Design review: nanobody variants against a DUF413 domain-containing protein

The target is a DUF413 domain-containing protein from Colwelliaceae; the sequence shown may be one domain of it.

Target sequence: MDTTIRIGSRMFLGDITFSHGISRSGYFNKRESLDLEMYGLTLEGLYSGVLSPTNEEEQLFVDQVMVDEPSNVYAVKLWKKYLEAIQKSKRRHGFMASESKSSAPAPALAEVEMDDF

Starting nanobody, the first template, numbered sequentially along the chain: QVQLVESGGGLVQAGGSLRLACIASGRTSSIFRTAWFRQAPGKEREFVAAIIGITGSTYYGESVKGRFTISRDNAKNTVYLQMNRLKPEDTAVYFCAAVFANPGPLDEPSGYDFWGQGTQVTVSS

Predicted starting complex, target first:
């Protein structure tokens, strides 16, 4: 892909519940899997706040990834799809011993908490 | 409005262990990121550890890596800090901090909107 988002320092393996990796998880097409493997560490760092954006495309990702609105930015859509896939994967594998089932998604996701009454 | 309440502080011998808890209450929504900071007398507030809500990813300050573990119990809206092999230099007031949106810097106080009152940890030599 032609992007100014930095390539990660190593292959992004995804969440621990993806026991056979991102490409064999069943949640992503071939393009999405390759893009996550190549850029996912950078996207994770930008999302977590560990990395600061270094260019306009990375800044746009940071500006929009936390907004609870649809985005036209591919990297934002990809990362939000990845976060949704984590939630689906955790449900499919049940409650993993090291994690509790969360009632809430990340603030930028469309998933709804049940505590708004 | 969210309130963060820390507990579990106290006096402990060097080499000992202590577990802090940060309980979120009030109108809680998806917490994006929860962190522990600490402040010793005469020093600036120092990043200790952080955990990301959805991913569960954890991050640690260099001075505590390998000794402290941050974890989360989403059913109780509680984040824990397990502190092992405590040293006198770990003596500080420990603060819980949280942010719901707009991922500012992970290891800076400016990256967090809500703060607890703090709990004292004192490690005797």
């Amino acid at each position: 892909m032609d992007t100014t988002i930095r390539i990660g320092s190593r292959m992004f393996l995804g969440d621990i519940t993806f026991s056979h990796g991102i490409s064999r998880s069943g949640y992503f097409n071939k393009r999405e899997s390759l893009d996550l493997e190549m850029y996912g560490l950078t996207l994770e760092g930008l999302y977590s706040g560990v990395l600061s954006p270094t260019n306009e495309e990375e800044q746009l990702f940071v500006d929009q990834v936390m907004v609870d609105e649809p985005s036209n930015v591919y990297a934002v859509k990809l990362w939000k799809k990845y976060l949704e896939a984590i939630q689906k994967s955790k449900r499919r594998h049940g409650f993993m011993a090291s994690e509790s089932k969360s009632s809430a998604p990340a603030p930028a996701l469309a998933e709804v908490e049940m505590d708004d009454f | 409005q969210v309130q963060l309440v820390e507990s579990g502080g106290g006096l402990v011998q060097a080499g000992g262990s202590l577990r802090l808890a940060c309980i979120a209450s009030g109108r809680t929504s998806s917490i994006f990121r929860t962190a522990w900071f600490r402040q010793a007398p005469g020093k600036e507030r120092e990043f200790v550890a952080a955990i990301i809500g959805i991913t569960g990813s954890t991050y640690y300050g260099e001075s505590v890596k390998g000794r402290f573990t941050i974890s989360r119990d989403n059913a109780k809206n509680t984040v824990y800090l397990q502190m092992n092999r405590l040293k006198p230099e770990d003596t500080a007031v420990y603060f819980c901090a949280a942010v719901f949106a707009n991922p500012g810097p992970l290891d800076e106080p400016s990256g967090y909107d809500f703060w607890g009152q703090g709990t004292q940890v004192t490690v005797s030599s």

Structures and outcomes alike were computed, not measured: the effect of each substitution was inferred from how a structure prediction model judged the interface.

1. With T28N+L106Y included, the binder was predicted to underperform the template by a wide margin. T28, in CDR1, had no steady contact with the target. L106, in CDR3, had packed against the target's S48 and G49 and shared a backbone-to-backbone hydrogen bond with G49. The model gave no reliable placement for the variant, so its new contacts cannot be read. Tyrosine's larger, partly polar side chain may have suited the leucine's place poorly, but the two substitutions were not separated. The starting design remained the template.

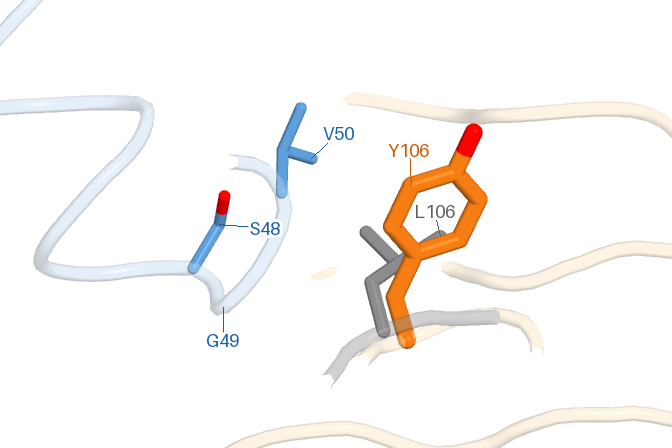
L106Y in close-up, with the old side chain in gray, the new one in orange and the target's S48, G49 and V50 in blue. Each close-up shows one of several predicted models, with close polar atoms joined by dashes; the description keeps to bonds found in a majority of the models.

2. Swapping in I52Y+I54M left the binder, by prediction, a much weaker binder of the target. Both positions are in CDR2. In the template, I52 packed against the target's S48, while I54 packed against L83 and used its backbone to hydrogen-bond K90. The variant's pose was too uncertain to show what replaced those contacts. Tyrosine is much bulkier than isoleucine, which may have been a problem at 52; methionine at 54 is a milder change, though its share is unknown. The starting design stayed in place.

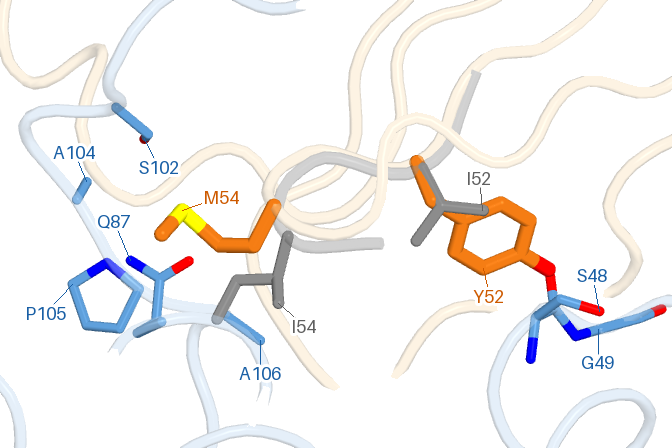
I52Y+I54M laid onto the earlier design's pose, with the target's S48, G49, Q87, S102, A104, P105 and A106.

3. Predicted binding to the target after S30Y: reduced, tentatively. S30 is in CDR1 and made no steady contact in the template, so no known interaction was given up. The tyrosine could not be placed with confidence either. The contacts therefore do not explain the loss, which was plain but smaller than the two before it. The template was unchanged.

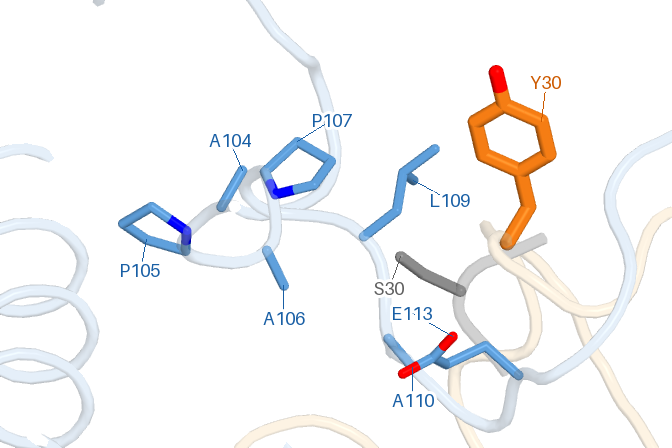
S30Y in close-up, with the target's A104, P105, A106, P107, L109, A110 and E113.

4. With S30N+L106K included, the binder was expected to fall far short of the template. S30 again had no steady contact to lose. L106 did: its packing on the target's S48 and G49, and the backbone hydrogen bond with G49. No trustworthy pose emerged for the variant. A likely reason is that lysine put a positive charge where an uncharged, nonpolar side chain had been packing, although S30N was present too and cannot be cleared. The starting design was kept.

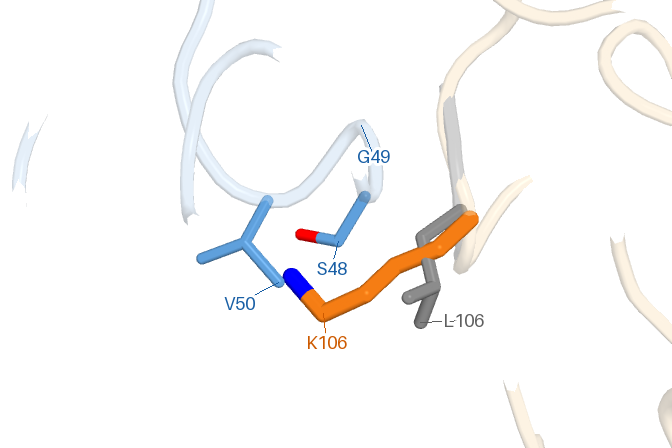
L106K, from the S30N+L106K variant, laid onto the earlier design's pose with the target's S48, G49 and V50.

5. Swapping in S30I+Y59G left the binder a much weaker one in the model's estimate. Y59, in CDR2, had packed against the target's S48 and V50, whereas S30 in CDR1 had touched nothing steadily. The model could not settle the new pose. Glycine has no side chain to pack with, so the loss of the tyrosine's contact surface is a reasonable suspect, but S30I changed at the same time. The template still did not move.

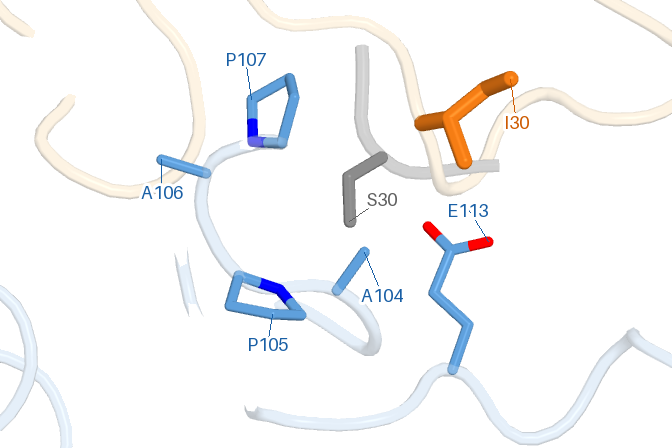
S30I, from the S30I+Y59G variant, laid onto the earlier design's pose with the target's A104, P105, A106, P107 and E113.

6. Predicted binding to the target after S57N+L106I: improved, tentatively. At 57, in CDR2, asparagine kept the serine's hydrogen bond to the target's E44. At 106, isoleucine kept the backbone hydrogen bond with G49 and now packed on G49 and V50 rather than on S48 and G49. The whole pose also shifted. Isoleucine is as nonpolar as leucine, which fits the packing being kept in altered form, but which substitution brought the gain is unknown. This variant became the template.

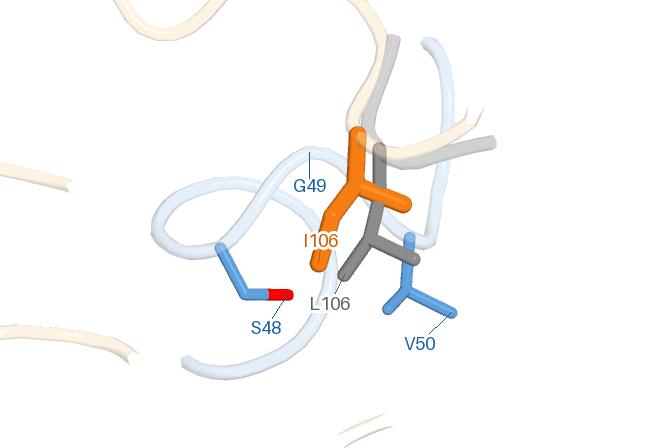
L106I, from the S57N+L106I variant, with the target's S48, G49 and V50.

7. With G111S added, the binder was predicted to outbind the new template. Position 111 is late in CDR3, and neither the glycine nor the serine made a steady contact with the target. The pose shifted again, and I54 in CDR2 now packed on the target's Q87 as well. That extra contact accompanied the gain, but it does not show how a change at 111 produced it. G111S was carried forward.

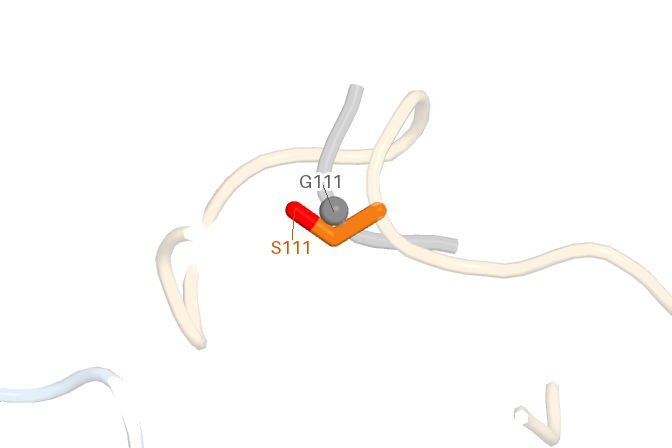
G111S in close-up, where no target residue lies near enough to be drawn.

8. Swapping in N102S+P105H left the binder, by prediction, a weaker binder of the target. Both positions are in CDR3. Serine at 102 kept only the marginal contact with the target's M66 that asparagine had made. Histidine at 105 replaced a slight contact with G49 by hydrogen bonds to the backbone of G49 and to S52. The pose moved, and I54 lost its packing on Q87. The new hydrogen bonds did not bring a better prediction, and the contacts alone do not say why. The template kept N102 and P105.

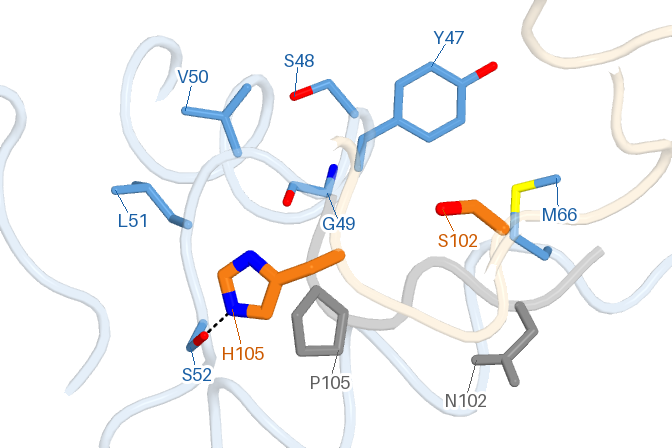
N102S+P105H in close-up, with the target's Y47, S48, G49, V50, L51, S52 and M66.

9. Predicted binding to the target after F32L: greatly reduced, tentatively. F32, in CDR1, had packed against the target's Y47 and M66. With leucine there, no dependable pose was found. Since this was a single substitution, the loss can be assigned to it. Leucine is also nonpolar, so what went missing was probably the phenylalanine's flat aromatic ring. F32 stayed in the template.

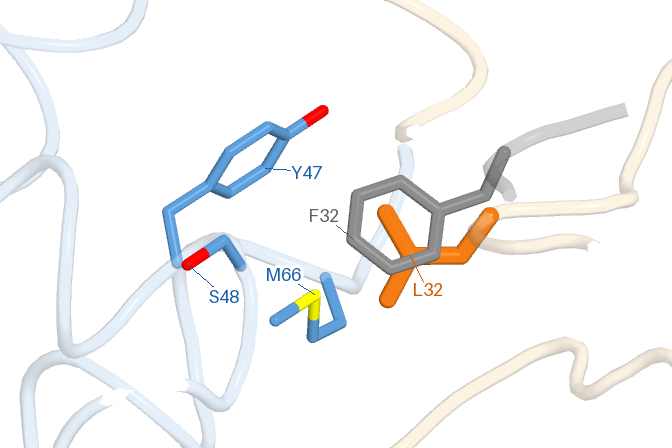
F32L in close-up, with the target's Y47, S48 and M66.

10. With I52Y+I54L included, the binder was modelled as far inferior to the template. I52 had been packing on the target's S48, and I54 on L83 and Q87. The variant's placement was not reliable. Leucine is close to isoleucine in size and polarity, so the much larger tyrosine is the likelier source of trouble, as it may have been in the earlier pairing with I54M. Neither pairing proves it, because I52Y was never tried alone. Both isoleucines were retained.

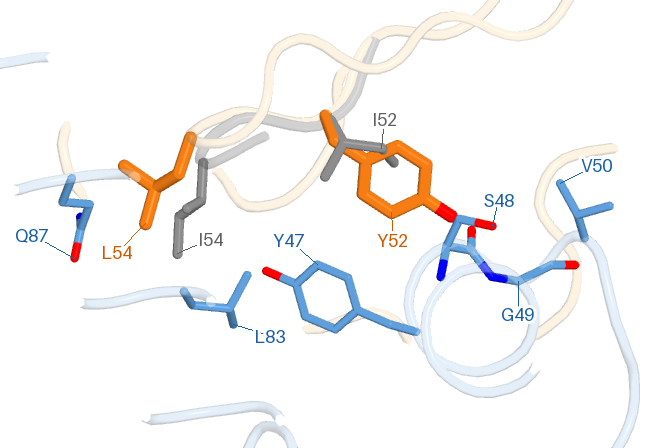
I52Y+I54L laid onto the earlier design's pose, with the target's Y47, S48, G49, V50, L83 and Q87.

11. Swapping in N57D+I106K left the binder a far weaker one, according to the model. N57 had hydrogen-bonded the target's E44; I106 had packed on G49 and V50 and held the backbone hydrogen bond with G49. No firm pose was returned. Aspartate would bring a negative charge up to the negative E44, and lysine would bring a charge to a nonpolar contact. Either could be harmful, and this variant does not tell them apart. The template was untouched.

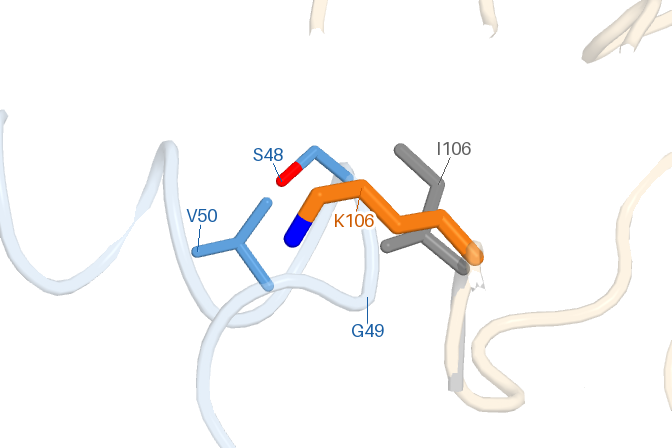
I106K, from the N57D+I106K variant, laid onto the earlier design's pose with the target's S48, G49 and V50.

12. Predicted binding to the target after I54N: sharply reduced, tentatively. I54 had packed on the target's L83 and Q87. The asparagine variant had no settled pose. This substitution stood alone, so position 54 itself is implicated: a polar side chain probably cannot replace the isoleucine's nonpolar packing. I54 was kept.

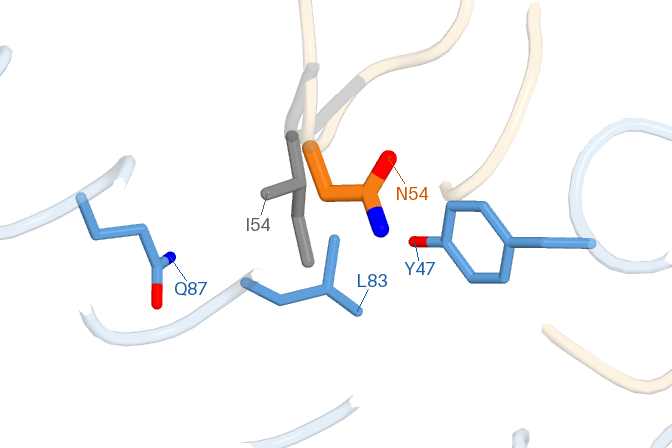
I54N laid onto the earlier design's pose, with the target's Y47, L83 and Q87.

13. With R33S+I54F included, the binder was expected to trail the template badly. R33, in CDR1, had used its side chain to hydrogen-bond the backbone of the target's S48, and I54 had packed on L83 and Q87. The model did not converge on a credible pose. Serine is much shorter than arginine and may not have reached the same partner, but phenylalanine at 54 is an equally open suspect. The template retained R33 and I54.

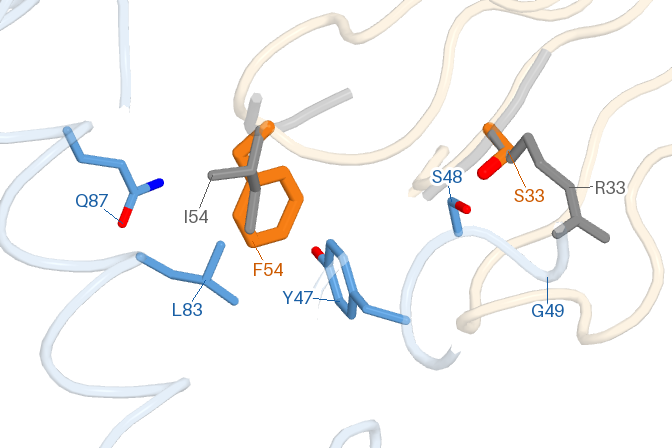
R33S+I54F laid onto the earlier design's pose, with the target's Y47, S48, G49, L83 and Q87.

14. Swapping in P103L left the binder, by prediction, a much weaker binder of the target. P103, in CDR3, had packed on the target's M66. Leucine is nonpolar too and might have been expected to do the same, yet the variant had no dependable pose. The loss belongs to this one substitution, but the contacts do not explain it. P103 remained for the time being.

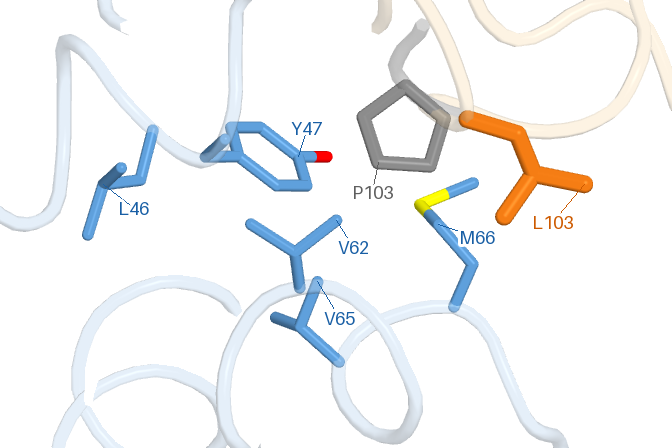
P103L laid onto the earlier design's pose, with the target's L46, Y47, V62, V65 and M66.

15. Predicted binding to the target after P103R+Y112W: improved, tentatively. Arginine at 103 gave up the proline's packing on the target's M66, and position 112, also in CDR3, had no steady contact before or after. The pose shifted, and the neighboring N102 now packed on M66 and hydrogen-bonded the backbone of L46, while I54 lost its contact with Q87. N102's new contacts may have made up for the proline's, but the credit cannot be divided between the two substitutions. This variant replaced the template.

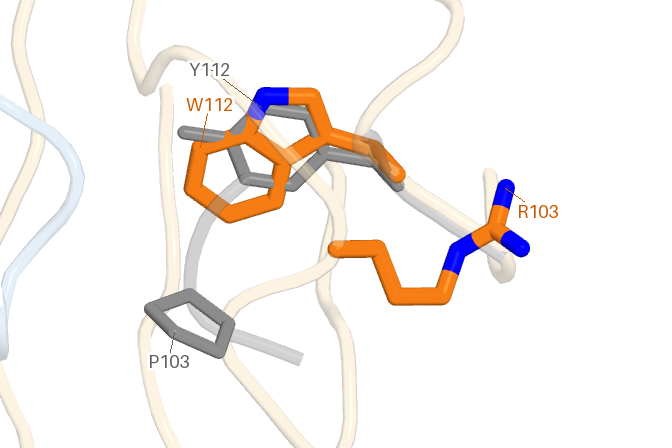
P103R+Y112W, with the old binder laid onto the new pose and no target residue near enough to be drawn.

The last template was also the best design overall, carrying S57N, L106I, G111S, P103R and Y112W, and it was predicted to be far better than the starting nanobody.

Final design: QVQLVESGGGLVQAGGSLRLACIASGRTSSIFRTAWFRQAPGKEREFVAAIIGITGNTYYGESVKGRFTISRDNAKNTVYLQMNRLKPEDTAVYFCAAVFANRGPIDEPSSWDFWGQGTQVTVSS

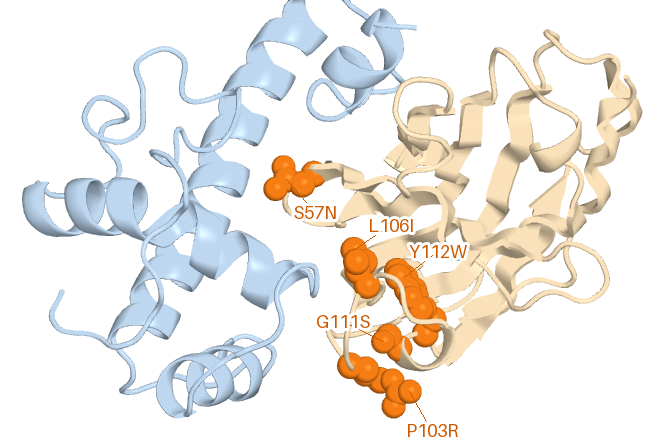
The whole final complex, with the target in pale blue, the binder in pale orange and the changed side chains N57, R103, I106, S111 and W112 as orange spheres.

What this target wants from a binder, as far as the predictions go, is a mostly nonpolar surface with a few well-placed polar contacts. They favor an aromatic phenylalanine at 32, against the target's Y47 and M66, and isoleucine at 54, against L83; leucine at 32 and asparagine at 54 each failed alone. I52 and Y59, which pack around S48 and V50, are best kept, though their replacements were only tested in company. At 106, a nonpolar side chain beside G49 and V50 is favored, and lysine is best avoided: both variants carrying it fared far worse, each with a second change.

Among the polar contacts, N57 suits E44, while aspartate there is a doubtful choice. R33 should keep its hydrogen bond to the backbone of S48, and N102 its contacts with L46 and M66. Position 103 is harder to read: leucine failed alone, yet arginine was accepted alongside Y112W. Serine at 111 was favored without touching the target, and tyrosine at 30 was disfavored with no contact to explain it, so residues outside the contact set still deserve care. One blemish remains in the final model: the binder's R72 sits near the target's K90, and both are positively charged. No change at 72 was tried.